Client: How does my starting minibinder sit on its target, chloroplast ribosomal protein L18 from Micromonas?

Target: MSASVKTIGRGEQLHHLLVFFSNRAVYAQVLRKVDSHIVAAASTTEKVLRATLTNLGNEDAAASVGRVVAERSIAAGIHVVHFNRPKGKRFHGKLRTLIDNMRDAGLPLK

Starting design: EHEPELIRFIREGLDEAEYDLEQGEYDPDLIANFLENVIYELEQVDVPTPEIIERARELLRIAESQ

Structure prediction before any mutation:
Amino acid sequence: MSASVKTIGRGEQLHHLLVFFSNRAVYAQVLRKVDSHIVAAASTTEKVLRATLTNLGNEDAAASVGRVVAERSIAAGIHVVHFNRPKGKRFHGKLRTLIDNMRDAGLPLK
Amino acid sequence: EHEPELIRFIREGLDEAEYDLEQGEYDPDLIANFLENVIYELEQVDVPTPEIIERARELLRIAESQ
């Protein structure tokens, strides 16, 4: 935790992923930690995503949101995001699907 | 003073989570994960309104009691 870790280029704590799965929709946001600004977002409430999905809250929806939020994050210059893993939980179901698709799009999680 | 984007998203997410909990049709692990992450993010910044983190904690207790 040196002063140099607070600067640019590391990425491990600079951007945080916040995800919400409701029965009706999937939301993902990438936050810049220093000011809590949303620098990339994707959700099944967007017309583009809604037009290609038959169910807005299933695993296919999670896959689409994961891919899109990762692509938007990369376009914004983000190279890695932090996701807070619940204690004792592995990624599974819709959460795993979203995260795997983010990784597949080129955005690793730490 | 305007409400930060993060706080607005969190309020909307808490509204939806509460609705899902009341309806009984929800994935308890996903709701709990969202609420845990809300609390995590709010604890790491100067929280503008303590009522939001308190609400998230109450909803988490409800989700875990299922």

Consultant: Two helices lie across the target's strands. Binder Phe9, Ala17, Leu30 and Phe34 cover a hydrophobic patch including target Leu18, Phe20 and Phe21, while binder Glu16 and Asp20 form salt bridges with target Arg24. All structures and outcomes here are predicted, not measured.

Client: What about Glu16Asp + Leu30Ile + Tyr40Thr? Glu16 also touches target Phe20, Ser22 and Tyr27; Leu30 meets target Phe21, and Tyr40 target His82 and Asn84.

Consultant: A large predicted loss, with no reliable placement. Aspartate keeps the charge but may lack reach, though any of the three could be responsible.

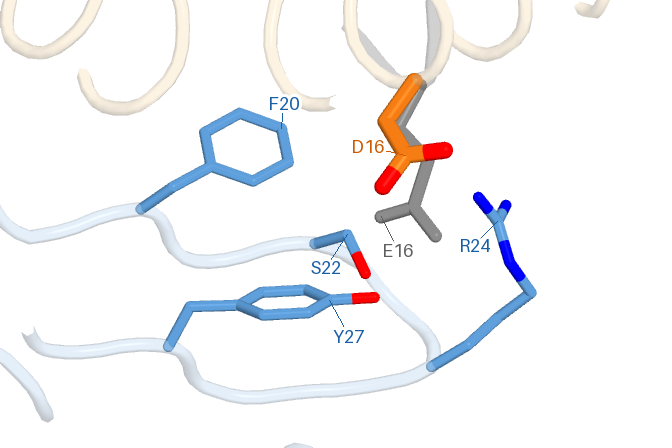
Glu16Asp near target Phe20, Ser22, Arg24 and Tyr27, with the old side chain gray, the new orange and target residues blue. Dashes in these pictures mark polar contacts in a single prediction; the description keeps to bonds found in a majority of the models.

Client: And Glu5Ala + Leu6Ser + Gly13Arg? Glu5 hydrogen-bonds to target His37 and Ile38, Leu6 rests against target Leu31 and Ser36, and Gly13 grazes target Phe20.

Consultant: This scores above the start and becomes the current lead. Ala5 gives up those bonds, but Ser6 hydrogen-bonds to the target's Ser36 backbone, and Arg13 lies against target Phe20 and Tyr27. Either addition could explain the gain.

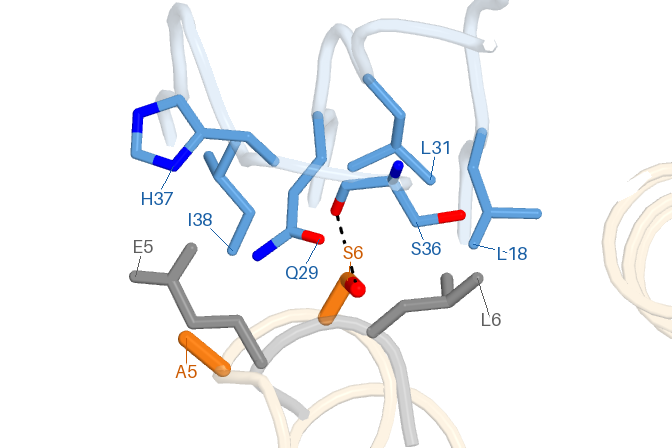
Leu6Ser + Glu5Ala near target Leu31, Ser36, His37 and Ile38.

Client: Glu16His + Tyr19Trp + Glu25Ala? Glu16 pairs with target Arg24, which Tyr19 brushes, and Glu25's backbone hydrogen-bonds to target Asn23.

Consultant: It scores below the current lead. The new histidine touches target Phe20, Ser22 and Tyr27, while Trp19 and Ala25 make little contact. Losing the salt bridge may outweigh the added packing.

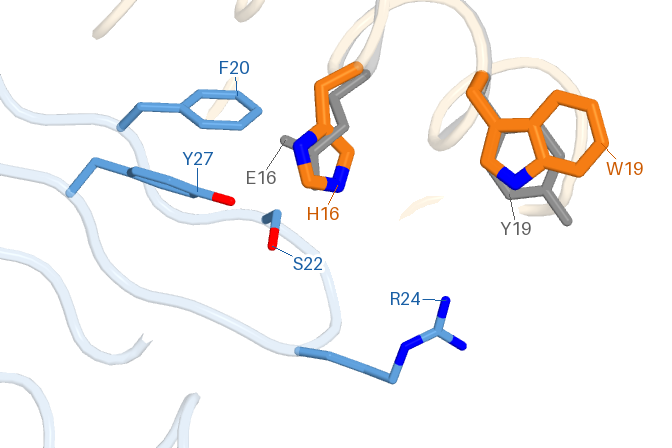
Glu16His + Tyr19Trp near target Phe20, Arg24 and Tyr27.

Client: How about Ala5Leu + Ala17Leu + Phe34Leu? Ala5 skims target Ile38, Ala17 meets target Phe20, and Phe34 covers target Leu18 and Phe20.

Consultant: The variant falls far below the current lead and finds no convincing pose. Crowding at binder position 17 or losing the ring at 34 could spoil the hydrophobic fit.

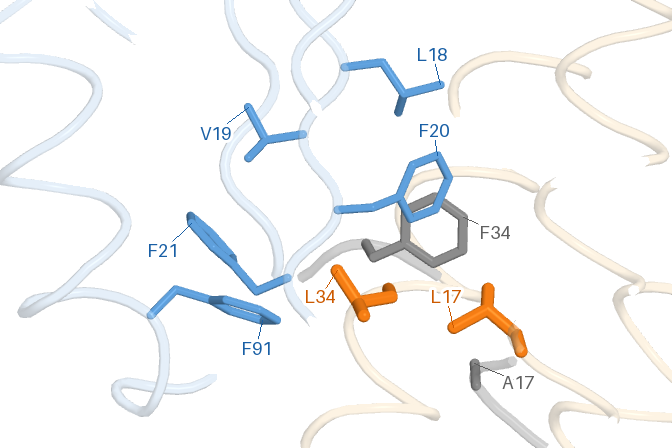
Phe34Leu + Ala17Leu near target Leu18 and Phe20.

Client: What does Glu16Ser do alone, at the contact with target Phe20 and Arg24?

Consultant: It brings a large predicted loss. Serine still touches target Phe20 but cannot form the salt bridge, suggesting that the charge pair matters.

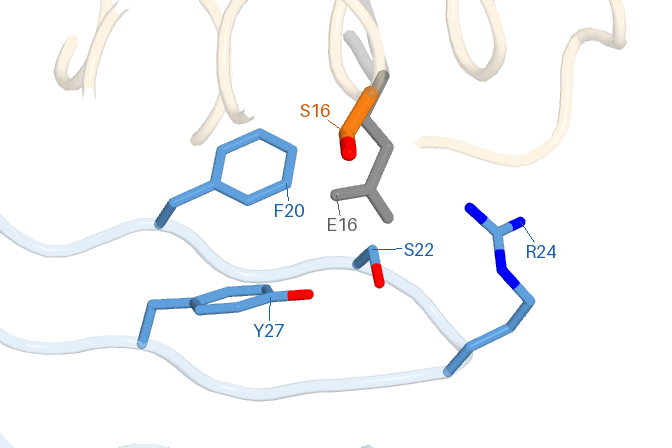
Glu16Ser near target Phe20 and Arg24.

Client: And Glu16Gln, facing those same residues?

Consultant: Far below the current lead. Glutamine keeps the target Phe20 contact without the bridge, and binder Phe9 and Phe34 leave target Leu18. Similar length apparently cannot replace the charge.

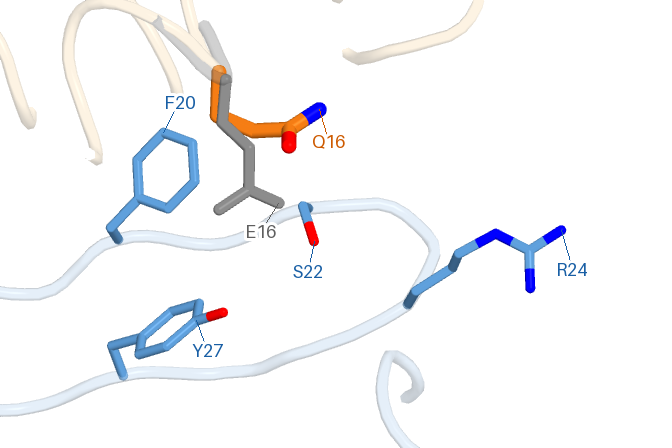
Glu16Gln near target Phe20 and Arg24.

Client: Arg13Met + Asn33Asp + Glu36Asp? Arg13 covers target Phe20 and Tyr27, Asn33 meets target Pro86, and Glu36 grazes target Asn84 and Pro86.

Consultant: The predicted loss is large. Met13 adds target Leu18, Asp33 keeps its neighbor, and Asp36 has no stable partner. Elsewhere, Phe9 loses target Leu18 and Tyr40 loses target His82, which may contribute, but no single mutation can be blamed.

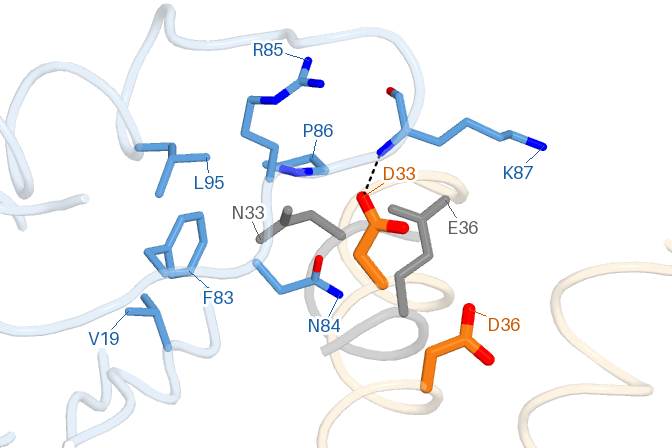
Asn33Asp + Glu36Asp near target Asn84 and Pro86.

Client: What about Arg13Lys + Glu16Asn + Glu25Asp? The original residues contact target Phe20, Asn23, Arg24 and Tyr27.

Consultant: That scores far below the current lead, without a dependable pose. Two mutations conserve charge, so removing Glu16's is the likeliest cause, judging by its single mutations.

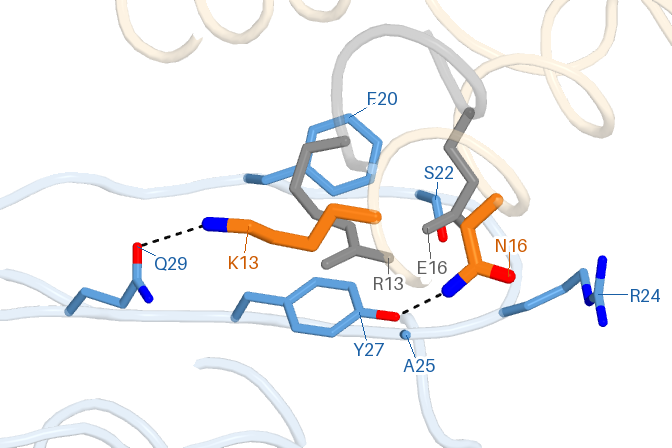
Arg13Lys + Glu16Asn near target Phe20, Arg24 and Tyr27.

Client: Leu30Trp? The leucine sits against target Phe21 and Lys94.

Consultant: A large predicted loss. Tryptophan touches the same residues, so the contacts don't explain it; the ring may simply be too bulky.

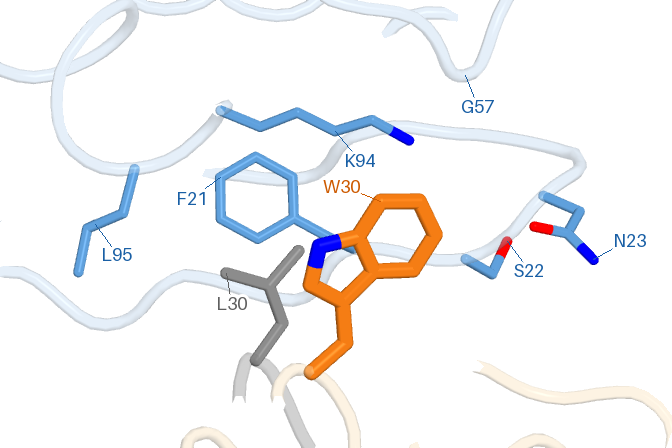
Leu30Trp near target Phe21, Lys94 and Leu95.

Client: How does Ser6Tyr + Phe9Gln + Asn33Ile fare? Ser6 bonds to target Ser36, Phe9 covers target Leu18, Tyr27 and Gln29, and Asn33 meets target Pro86.

Consultant: About level, so the current lead stays. Tyr6 loses the backbone bond, Gln9 hydrogen-bonds to target Gln29, and Ile33 adds target Phe83 and Lys89. Gains and losses may cancel.

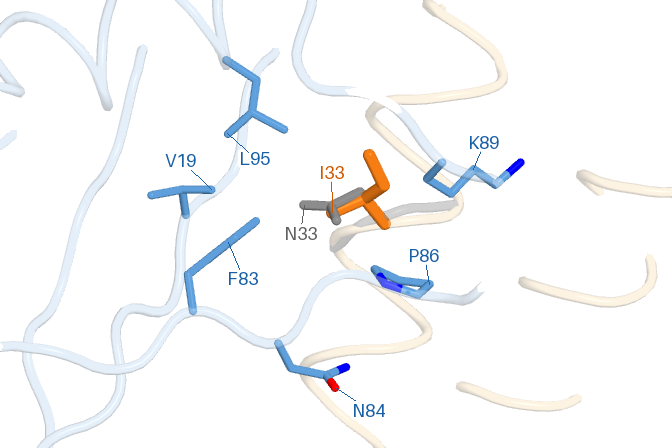
Asn33Ile near target Phe83, Pro86 and Lys89.

Client: Ser6Glu + Ala17Asn + Phe34Gln? Ser6 holds target Ser36, and the other two share target Phe20.

Consultant: It lands far below the current lead, with no trustworthy placement. Polar amides probably suit the hydrophobic patch poorly, though Glu6 could also contribute.

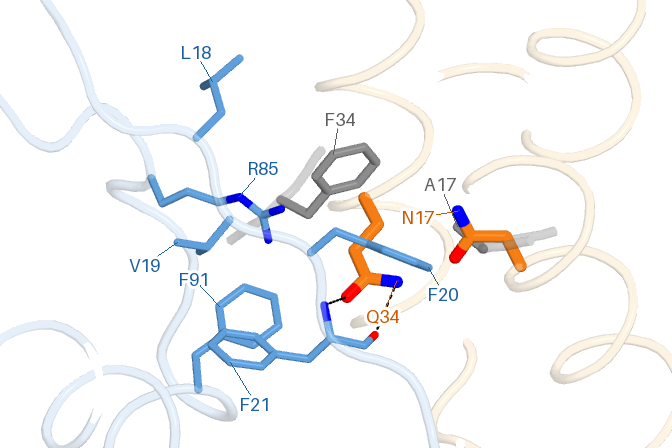
Phe34Gln + Ala17Asn near target Leu18 and Phe20.

Client: And Glu16Lys + Tyr40Leu + Glu41Arg? Glu16 pairs with target Arg24, Tyr40 hydrogen-bonds to target His82, and Glu41 to target His16 and Ser36.

Consultant: A heavy predicted loss, and no settled pose. Lysine may repel target Arg24, leucine's side chain cannot hydrogen-bond, and arginine reverses another charge. Their effects can't be separated.

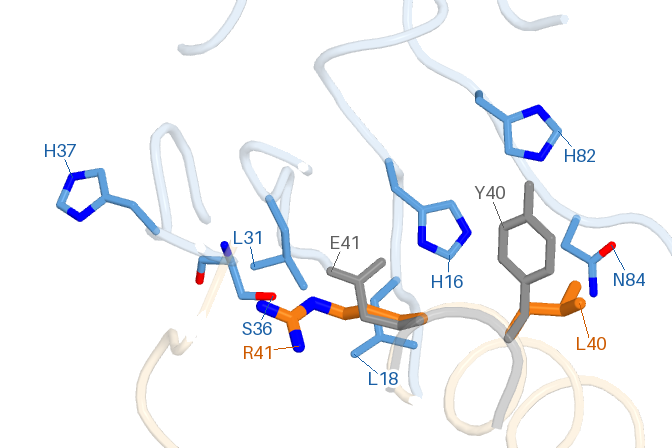
Glu41Arg + Tyr40Leu, laid onto the earlier design's pose, near target His16, Ser36 and His82.

Client: Asn37Tyr? The asparagine hydrogen-bonds to the target's Asn84 backbone.

Consultant: This scores far below the current lead. Tyrosine trades that bond for packing against target Leu18 and Asn84, while Tyr40 loses target His82 and Glu41 loses target Leu31. The ring seems to displace its neighbors.

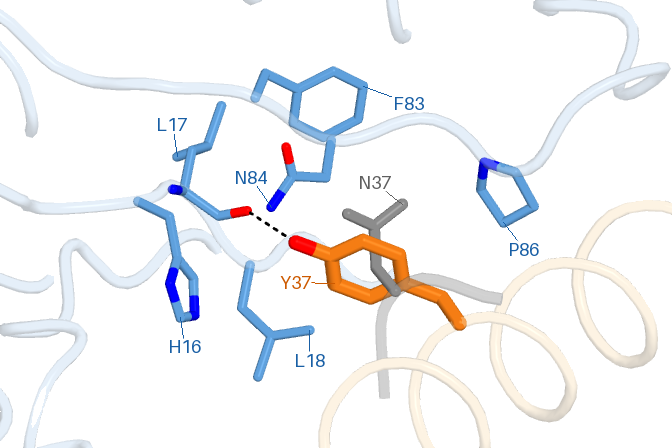
Asn37Tyr near target Leu18 and Asn84.

Client: What about Val45Met? That loop valine only brushes target Lys33 and Ser36.

Consultant: A predicted gain, making this the current lead. Methionine settles against target Ser36, plausibly through its longer reach. Binder Asn37 gains a hydrogen bond to target Asn84, although Glu41 loses one to target Ser36.

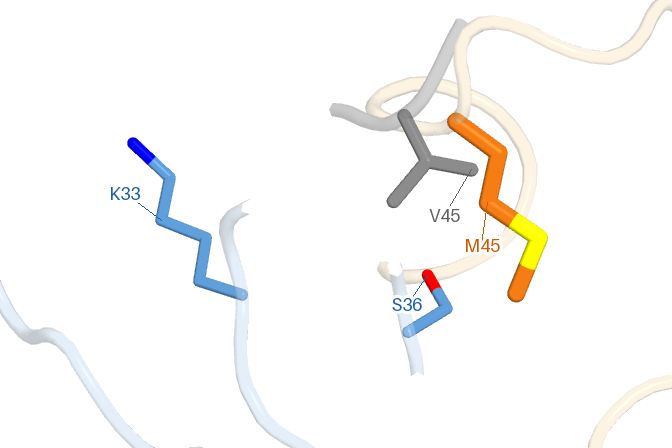
Val45Met near target Lys33 and Ser36.

Client: And Leu30Trp on this background, where leucine still meets target Phe21 and Lys94?

Consultant: The predicted loss is again large. Tryptophan now holds no lasting contact, and hydrogen bonds to target His82 and Asn84 disappear, consistent with bulk disturbing the second helix.

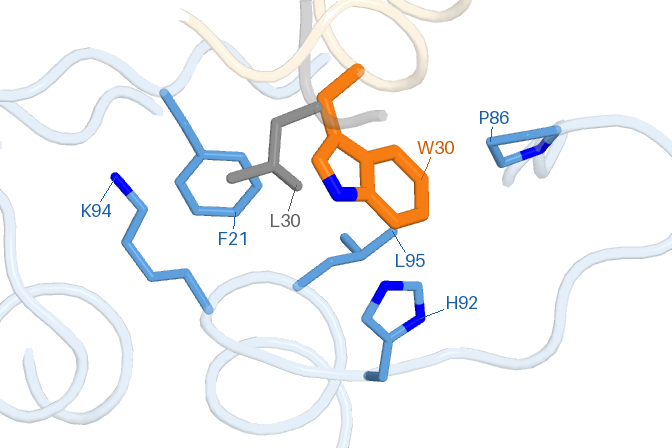
Leu30Trp near target Phe21, Pro86 and Lys94.

Client: Leu30His, at that same spot?

Consultant: Below the current lead, though less severely. Histidine touches target Phe21 and hydrogen-bonds to its backbone, but loses target Lys94. The bond apparently doesn't repay the loss of leucine's nonpolar fit.

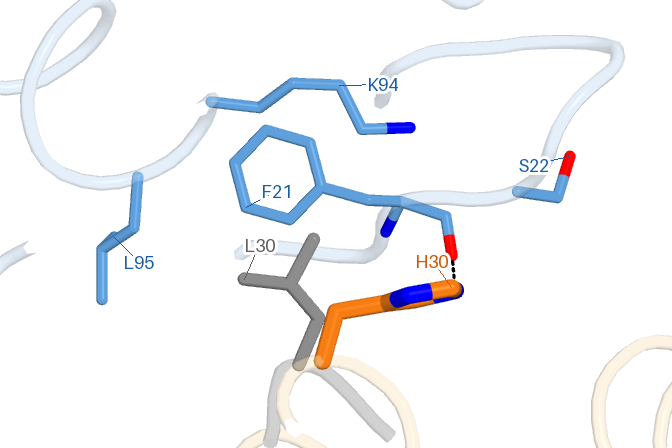
Leu30His near target Phe21 and Lys94.

Client: Glu1Gln + His2Pro + Tyr40Glu? The first two have no regular partner; Tyr40 touches target His16 and Asn84 and bonds to target His82.

Consultant: This scores above the current lead and replaces it. Glu40 hydrogen-bonds to both target His82 and Asn84, while Gln1 and Pro2 stay off the interface. That suggests glutamate suits this polar patch, though no variant isolates it.

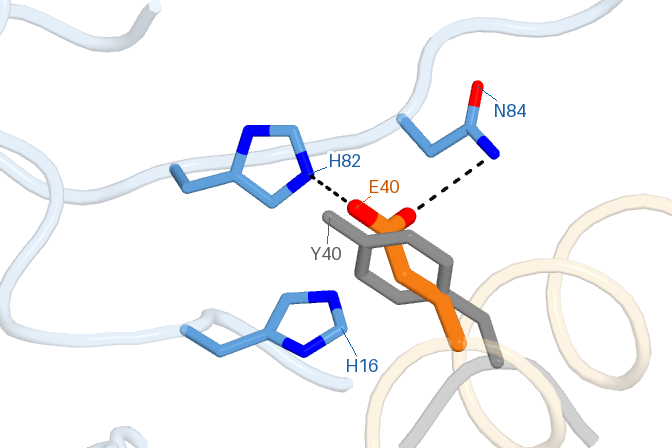
Tyr40Glu near target His16, His82 and Asn84.

Client: How about Arg13Val + Glu25Arg + Ile31Thr? Arg13 covers target Phe20 and Tyr27, Glu25's backbone bonds to target Asn23, and Ile31 has no consistent target contact.

Consultant: A large predicted loss. Those contacts persist, but binder Asp20 loses its bridge to target Arg24, and packing against target Leu18 and Leu31 thins. Thr31 might also unsettle the binder's fold; the cause remains uncertain.

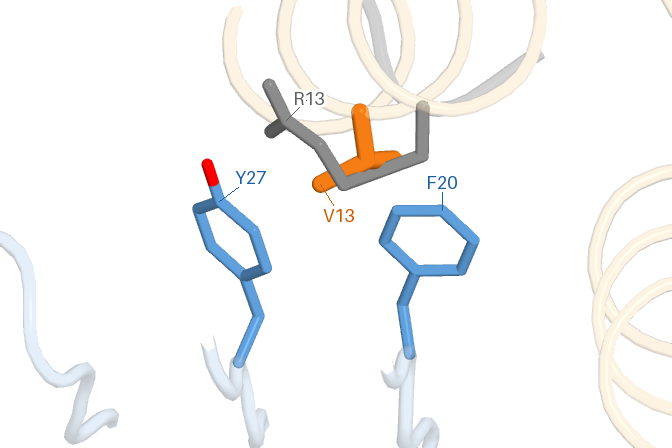
Arg13Val near target Phe20 and Tyr27.

Client: Which design comes out best?

Consultant: The one carrying Glu1Gln + His2Pro + Glu5Ala + Leu6Ser + Gly13Arg + Tyr40Glu + Val45Met. It scores far above the start, with a confidently predicted interface: QPEPASIRFIRERLDEAEYDLEQGEYDPDLIANFLENVIEELEQMDVPTPEIIERARELLRIAESQ

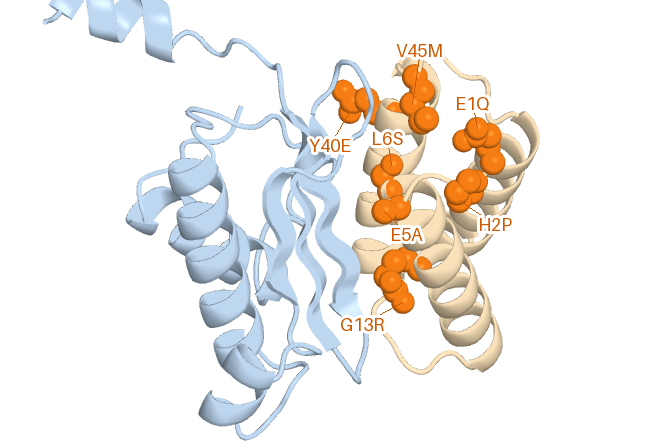
The final complex, target pale blue and binder pale orange, with side chains that differ from the start as orange spheres.

Client: So what does this target want from a binder?

Consultant: The predictions favor a closely fitted hydrophobic center: small Ala17 and aromatic Phe34 against target Phe20, and Leu30 against target Phe21. Around it they favor Glu16 and Asp20 pairing with target Arg24, and Asn37, Glu40 and Glu41 hydrogen-bonding across target His16, His82 and Asn84. Met45 reaches target Ser36. Ser6's backbone bond there and Arg13's long side chain over the target's aromatic rings also look useful, though they arrive together.

The clearest things to avoid are removing the negative charge at binder position 16, putting tryptophan or histidine at 30, and placing a bulky ring at 37. Larger or polar residues at 17 and losing the ring at 34 also look unfavorable, but that evidence comes only from combined mutations.